The binder covers a broad, helical surface of its target, a TPR repeat-containing protein from Cyanobacteriota. Aromatic and aliphatic side chains form patches across this surface, with charged and polar groups between and around them. The starting design is a 67-residue minibinder that lays two helices across it.

Target sequence: MDSLFIDSLLEDLKNPEQTVRDQATRKIWHIWFQQKGVHGLSMIERSQKLMDSGEIAEAEALLTELINDQPDFAEAWNRRAFLYYTTGEYSKSLRDCRMVIQINPVHFGALHGLGLCYVAMGEYVEAIRAFHRALEIQPYSQVNQKLILECTFRLN

Starting binder: MTEEQKEELLFVRMNLREAKGYALIMLRNAARSGSGRSSSEVEEEALELFDIAEEEARRLIEEIEKE

This is the structural model for those sequences.
Amino acid sequence: MDSLFIDSLLEDLKNPEQTVRDQATRKIWHIWFQQKGVHGLSMIERSQKLMDSGEIAEAEALLTELINDQPDFAEAWNRRAFLYYTTGEYSKSLRDCRMVIQINPVHFGALHGLGLCYVAMGEYVEAIRAFHRALEIQPYSQVNQKLILECTFRLN
Amino acid sequence: MTEEQKEELLFVRMNLREAKGYALIMLRNAARSGSGRSSSEVEEEALELFDIAEEEARRLIEEIEKE
Repeated sequence: MDSLFIDSLLEDLKNPEQTVRDQATRKIWHIWFQQKGVHGLSMIERSQKLMDSGEIAEAEALLTELINDQPDFAEAWNRRAFLYYTTGEYSKSLRDCRMVIQINPVHFGALHGLGLCYVAMGEYVEAIRAFHRALEIQPYSQVNQKLILECTFRLN
Repeated sequence: MTEEQKEELLFVRMNLREAKGYALIMLRNAARSGSGRSSSEVEEEALELFDIAEEEARRLIEEIEKE
């Protein structure tokens, strides 16, 4: 039942009508952010507040503790991947993006982040592969379309 | 505003911050690169990604607030 509901949302991401795609995106985000209930969401929100205030070490420690306590919380890994990307720790970011994708293979945010890690490391073929996987989930994503074009340009 | 609306607005804001953060770091990386790309080309790309993310967020916020 939950699998069929997720499949219908994923199908709606491919609908030609933007309103249908937008509603699917909102429901998908609700599922991802709420995977571990109110406590999980509050920990994710705290990590972002720490990042916003420049308390990077505290944000990393909080997300690492959350991951250790709940290693199947995909969004916790995704937030730490984003943190590592912003500090230039691209190998750590890439490993955390891979964990998100292992837990949730349709996490288009993490596929996008994975591609950007590859761009930062000069690995444009791998970047295109990651962005293309994200486009298989969200074919109307302008961001991933533009990034594929840029990476293709860099290869030629 | 309902609790569900407040939560969805939070999710939109968090994803917007993520998209903006990615675009900002791309701009910083290009500024440090010795590649053949001009700084104005990279800046325009980052600004386009920024605009796309803001347009999506604005559209979603409007939808949420109408409910």

Every structure and binding outcome here is a computed prediction, with nothing measured in an assay. Each variant is made from, and compared with, the best design so far, called the reference. Mutations are always in the binder.

## Variant 1: R37W

R37, on the binder's second helix, forms a salt bridge with target E150. Does R37W make the binder stick better?

Result: No, predicted binding is far worse, and the binder has no reliable placement on the target. The lost charge or the bulky ring could be responsible, but this variant cannot separate them.

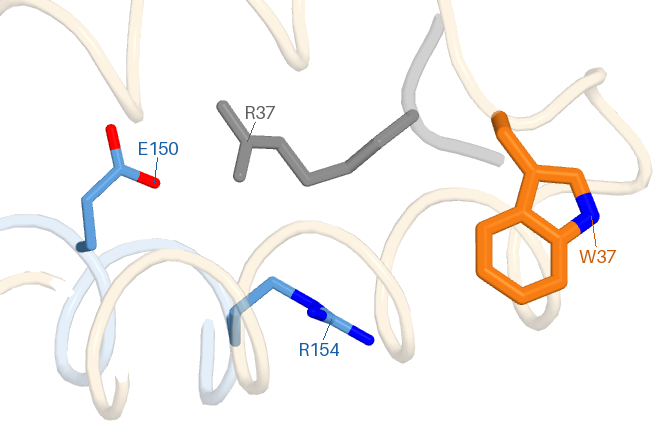
R37W laid onto the reference pose near target E150 and R154, with the old side chain gray, the new one orange and target residues blue. Throughout, dashed lines are the polar contacts of just the one model drawn; the text counts only contacts that most of the models share.

## Variant 2: R37Q

Glutamine replaces the same arginine, the partner of target E150, with a neutral polar side chain. Is R37Q predicted to be the better binder?

Result: No, it is predicted to be comparable, and the reference stays. Q37 makes no lasting target contact, so the salt bridge looks dispensable. Tryptophan's problem is more likely its size or hydrophobicity.

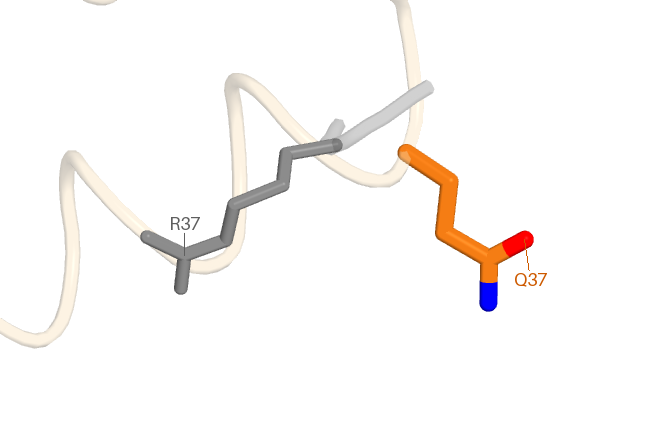
R37Q, with the old binder laid onto the new pose and no target residue close enough to draw.

## Variant 3: N29G, R37K, E67N

Binder N29 hydrogen-bonds to target Y90, while R37 and E67 form salt bridges with target E150 and R26, respectively. Is a variant with N29G, R37K and E67N worse at binding than the reference?

Result: Yes, it is predicted to be far worse. G29 loses the hydrogen bond and N67 only grazes R26. K37 keeps the bridge and meets target F153, but sits near the positive target R154. Binder E18 also loses its bridge to target R79. Several losses may be adding up.

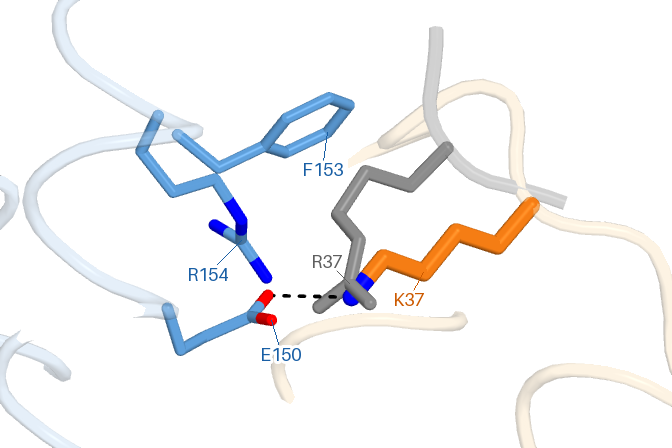
R37K with target E150, F153 and R154.

## Variant 4: N15D

N15, on the binder's first helix, rests against target W29 and F33. Does N15D, which adds a negative charge with little change in shape, help or hurt?

Result: It hurts predicted binding. D15 keeps W29 but loses F33, and the bridge from binder E18 to target R79 disappears. A charge is probably costly to shelter beside these rings.

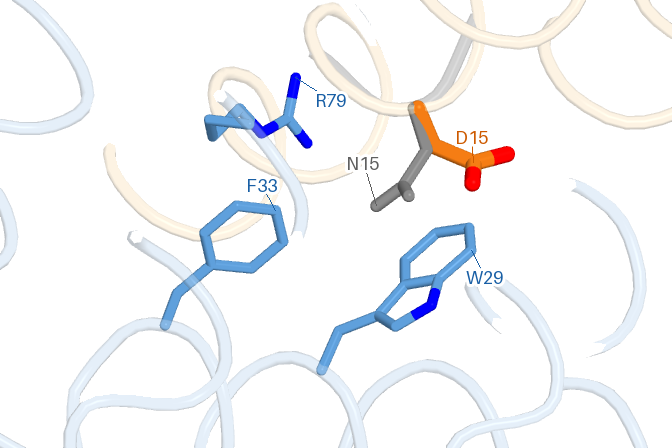
N15D with target W29, F33 and R79.

## Variant 5: N15L

Leucine offers target W29 and F33 a hydrophobic neighbour in place of asparagine. Does N15L cost anything in binding?

Result: Yes, the predicted loss is large, with no dependable pose to inspect. Since both aspartate and leucine fall short, the site may need a small, neutral side chain that can hydrogen-bond.

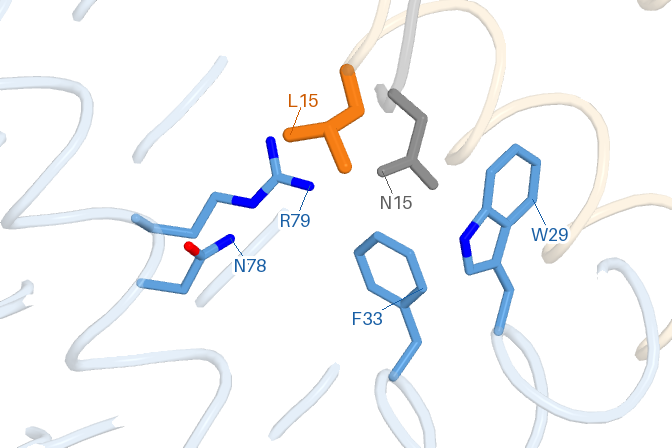
N15L laid onto the reference pose, with target W29, F33, N78 and R79.

## Variant 6: L10I, E18R, G21K

On the first helix, L10 touches target L41 and E45, and G21 skims target F82. Binder E18 bridges to target R79, hydrogen-bonds to N78 and leans on F82. Should L10I with E18R and G21K count as a gain-of-binding variant?

Result: No, it loses predicted binding. I10 gives up L41, while K21 reaches target F82 and T86. R18 keeps N78 and F82 but cannot pair with the positive R79. That charge reversal is a plausible cause, though it is not tested alone.

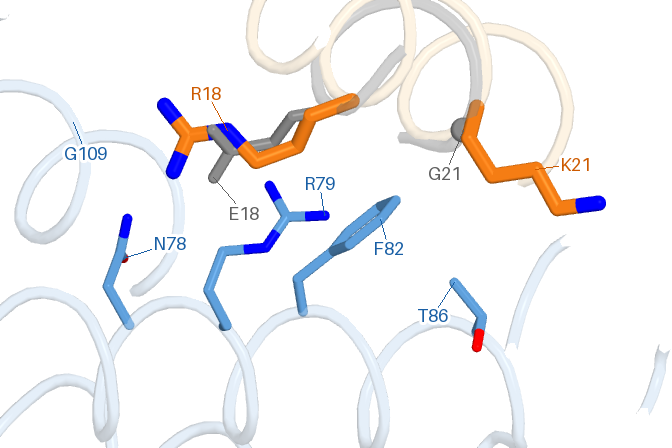
E18R and G21K with target N78, R79, F82, T86 and G109.

## Variant 7: E41R

Binder E41 sits on the second helix without a regular partner on the target. Does E41R make the binder stick better?

Result: Yes, predicted binding improves, and this becomes the reference. R41 takes over the salt bridge to target E150 from binder R37. Replacing a negative charge with a positive one probably suits the area around E150, which also has the binder's acidic E45 close by.

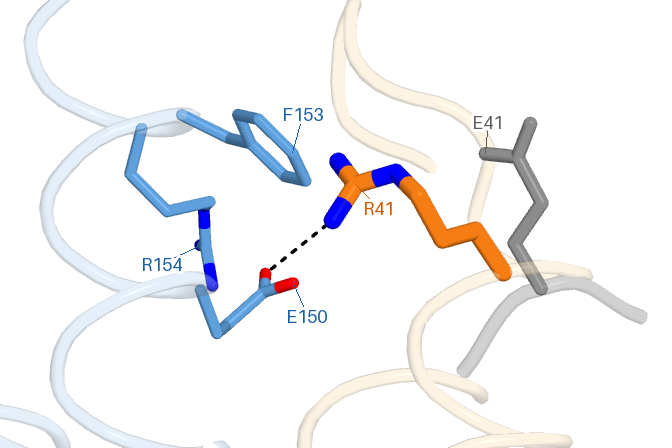
E41R with target E150, F153 and R154.

## Variant 8: L10R, S38D, E63Q

Binder L10 lies against target L41 and E45. On the second helix, S38 has no settled contact and E63 now only brushes target Q23 and R26. Do L10R, S38D and E63Q give a better predicted binder?

Result: No, the prediction is comparable, so none is carried forward. R10 gains a bridge to target E45 but loses L41, D38 grazes target F153, and Q63 hydrogen-bonds to target D22 and R26. New polar contacts may only repay the cost of displacing water.

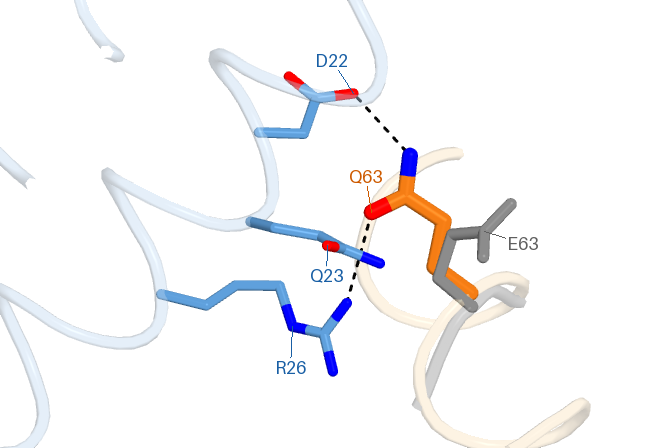
E63Q with target D22, Q23 and R26.

## Variant 9: L49A, R59K, I64L

Along the second helix, L49 nestles against target V143 and L147, R59 hydrogen-bonds to target Q18 and bridges to D22, and I64 touches target R26. Is the combination of L49A, R59K and I64L worse than the reference?

Result: Yes, modelled binding is far worse, and the binder's position is uncertain. Alanine offers less hydrophobic surface and lysine has fewer ways to hydrogen-bond than arginine, but no single mutation can be blamed.

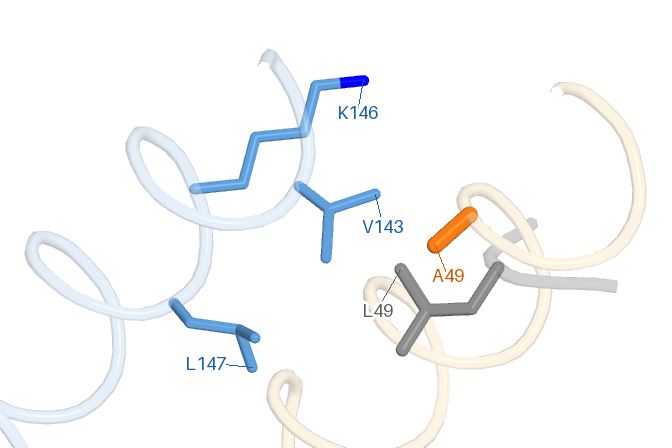
L49A with target V143, K146 and L147.

## Variant 10: G21P

G21 lies within the first helix, just in reach of target F82. Does G21P help or hurt?

Result: It hurts badly in the prediction, leaving no trustworthy pose. Proline lacks the backbone hydrogen that a helix uses for bonding, so it probably distorts this stretch of the interface.

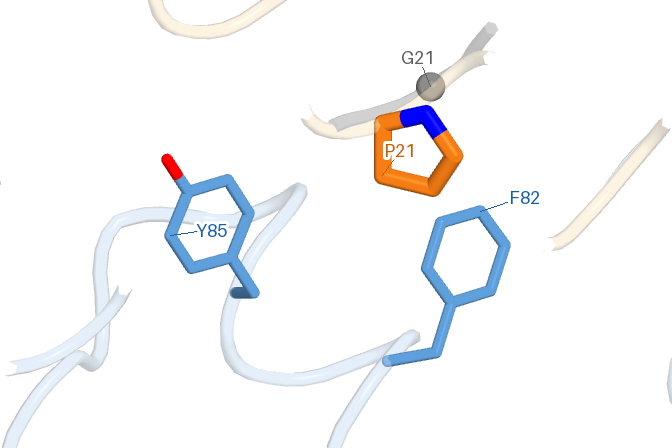
G21P laid onto the reference pose, with target F82 and Y85.

## Variant 11: M14L

Binder M14 reaches from the first helix in among target F33, I44, E45, Q48 and R79. Does M14L cost anything?

Result: No, predicted binding holds, and the reference keeps methionine. L14 retains F33 and Q48 and makes a backbone hydrogen bond to R79. A shorter hydrophobic side chain seems sufficient here.

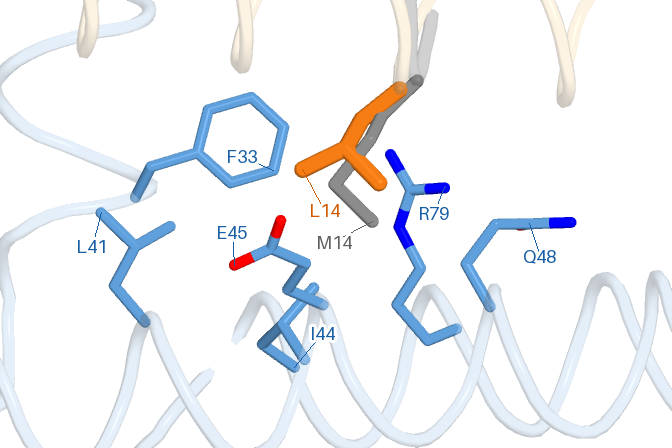
M14L with target F33, L41, I44, E45, Q48 and R79.

## Variant 12: E18M

Binder E18 pairs with target R79 and rests on F82, although it also lies near the negative target E75. Should E18M be considered a gain-of-binding variant?

Result: No, predicted binding drops sharply and no clear pose emerges. Methionine has the reach but lacks a polar tip, which may leave R79 without a suitable partner.

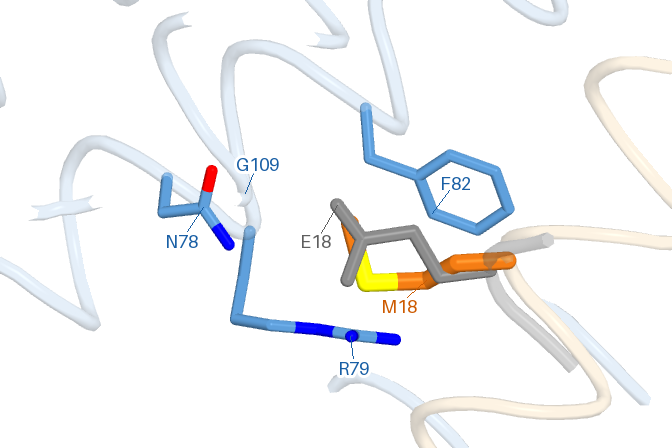
E18M laid onto the reference pose, with target N78, R79, F82 and G109.

## Variant 13: R28Q, L49E, E63D

Binder L49 covers target V143 and L147. R28 makes only glancing contact with target T86, as E63 does with target Q23 and R26. Do R28Q, L49E and E63D make the binder stick better?

Result: No, they make predicted binding far worse. E49 keeps V143 and hydrogen-bonds to target H112, but loses L147. D63 sits near the like-charged target D22, and Q28 has no stable contact. A charge on a hydrophobic patch and repulsion at D22 may both contribute.

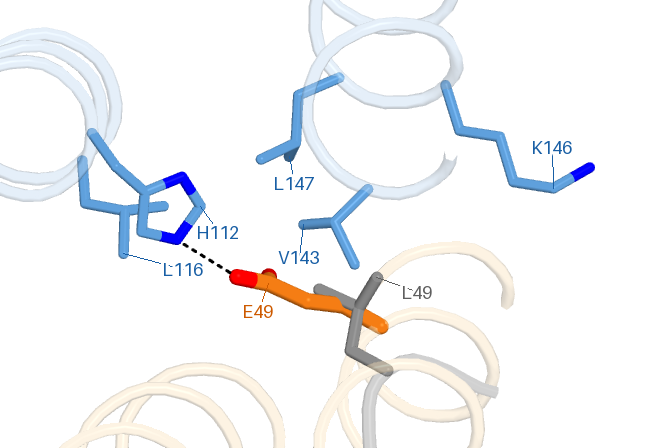
L49E with target H112, L116, V143, K146 and L147.

## Variant 14: F11D, E45D, R59F

Binder F11 sits among target W29, H30, F33 and L41. Binder E45 lies against target E150, and R59 engages target Q18 and D22. Is the variant with F11D, E45D and R59F predicted to be better?

Result: No, it is predicted to be far worse, without a credible pose. Putting an acid in an aromatic pocket and removing the polar bonds of R59 are both likely penalties, though their shares are unknown.

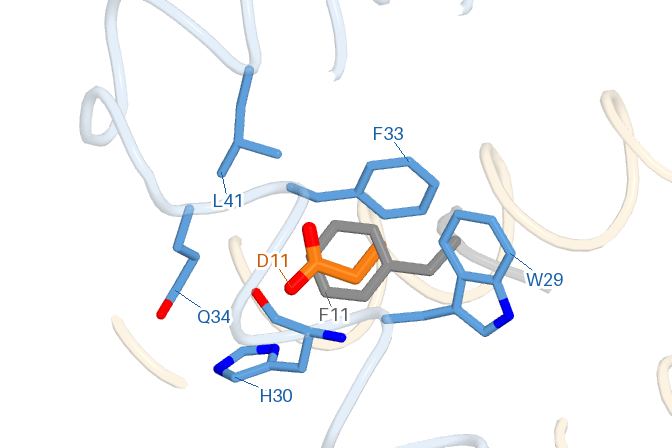
F11D with target W29, H30, F33, Q34 and L41.

## Variant 15: Y22A, E45Q, L60E

Binder Y22 extends from the first helix to target F82, Y85, G113 and L116. On the second, E45 adjoins target E150 and L60 meets target D22, R26 and W29. Is a variant with Y22A, E45Q and L60E worse than the reference?

Result: Yes, computed binding is far worse, and the pose is unresolved. Alanine may leave a gap where the ring sits, and E60 may be repelled by D22. The combination leaves the cause open.

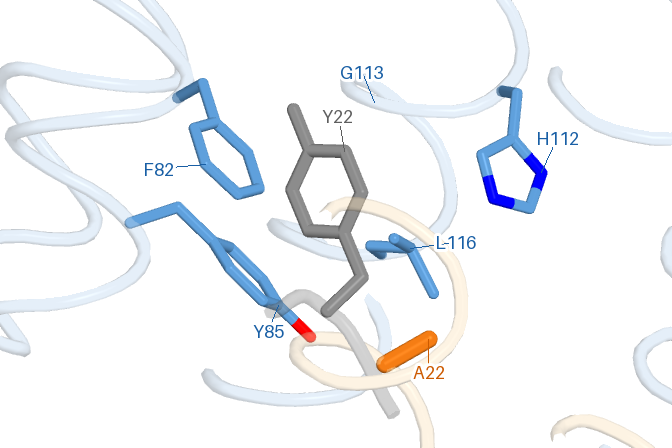
Y22A with target F82, Y85, H112, G113 and L116.

## Variant 16: Y22Q, E45L, E63Q

Binder Y22 occupies the patch around target F82, Y85 and L116, binder E45 faces the like-charged target E150, and E63 skims target Q23 and R26. Do Y22Q, E45L and E63Q help or hurt?

Result: They help predicted binding, and all three join the reference. Q22 keeps F82, Y85 and L116. L45 lies along target K146 and E150 without the charge conflict. Q63 hydrogen-bonds to target R26 and the backbone of T19 and Q23. Relief of repulsion and added hydrogen bonds could both matter, although E63Q brings no net gain with its partners in variant 8.

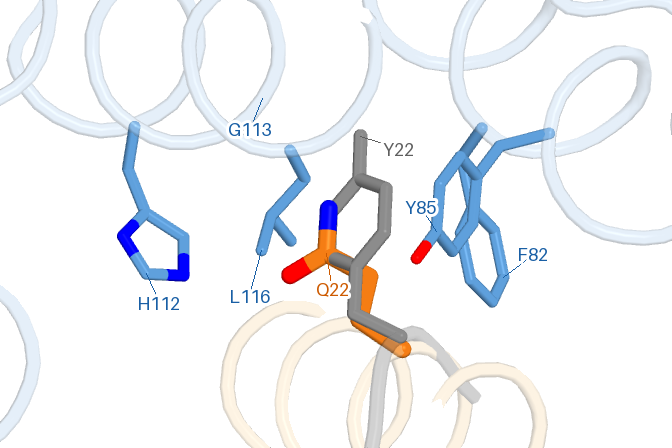
Y22Q with target F82, Y85, H112, G113 and L116.

## Variant 17: E4F, E56I, R59Q

Binder E4 and E56 lightly touch target H30 and W29, respectively, while R59 bonds to target Q18 and D22. Do E4F, E56I and R59Q cost anything?

Result: Yes, much of the predicted binding is lost, and the binder cannot be placed reliably. Glutamine cannot form the salt bridge to D22, which may matter, but the new hydrophobic residues could also be responsible.

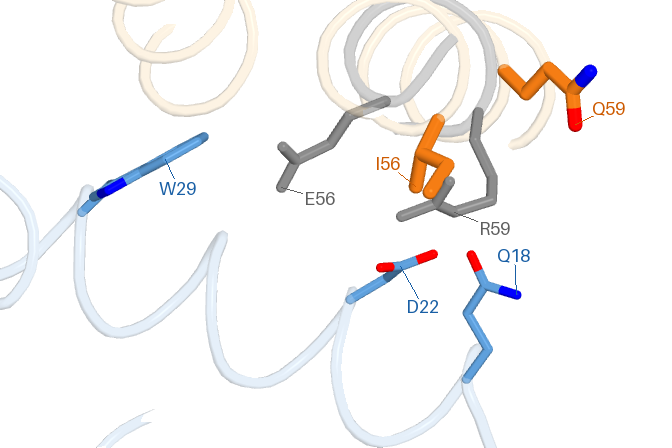
R59Q and E56I laid onto the reference pose, with target Q18, D22 and W29.

## Variant 18: E18Q

Binder E18 bridges to target R79, hydrogen-bonds to N78 and touches F82, with the acidic target E75 nearby. Should E18Q be considered a gain-of-binding variant?

Result: No, the predicted effect is neutral, and the reference stands. The glutamine hydrogen-bonds to R79 and stays against F82. Set beside the methionine and arginine variants, this suggests that accepting a hydrogen bond from R79 matters more than carrying a negative charge.

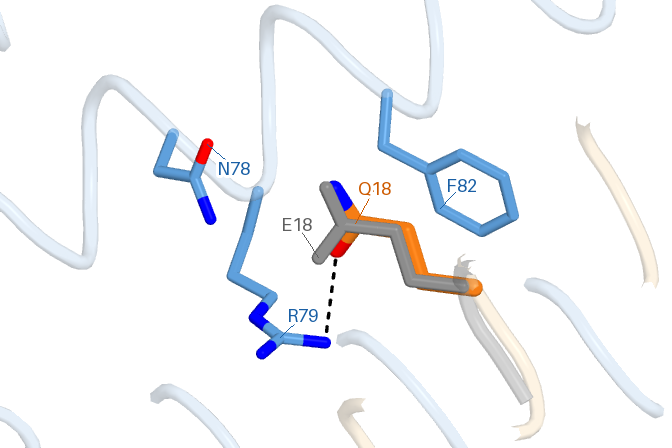
E18Q with target N78, R79 and F82.

## What the predictions favor

The best design is variant 16, which carries Y22Q, E41R, E45L and E63Q and is predicted to bind better than the start.

Final binder: MTEEQKEELLFVRMNLREAKGQALIMLRNAARSGSGRSSSRVEELALELFDIAEEEARRLIEQIEKE

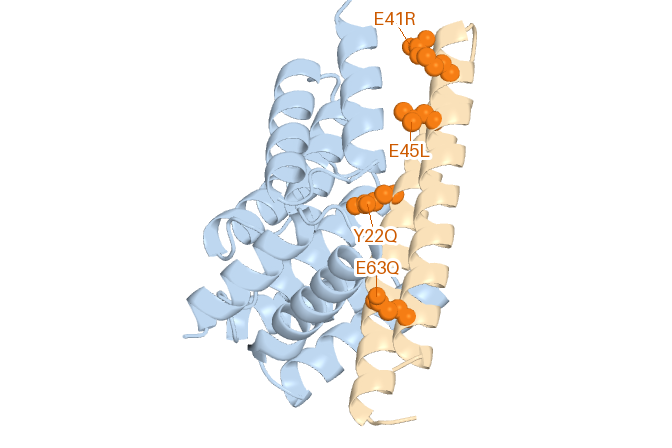
The whole final complex, with the target pale blue, the binder pale orange and side chains that differ from the start as orange spheres.

On the binder's first helix, the predictions favor hydrophobic side chains around target F33: phenylalanine at 11, and methionine or leucine at 14. Target R79 is best served by polar partners, with asparagine at binder position 15 and glutamate or glutamine at 18. Position 22 appears to need enough length to reach target F82, Y85 and L116, but not necessarily a ring.

On the second helix, they favor arginine at 41 facing target E150, the only gain traced to a single mutation. The best design also has leucine at 45 beside that acid, leucines at 49 and 60 against target V143 and W29, respectively, and R59 and Q63 bonding around target D22. Support for these choices, as for 11 and 22, comes from contacts and combined mutations.

The predictions argue against proline at 21, tryptophan at 37, aspartate at 15, and hydrophobic replacements at 15 or 18. More tentatively, they disfavor acids at 11, 49 or 60 and giving up the arginine at 59.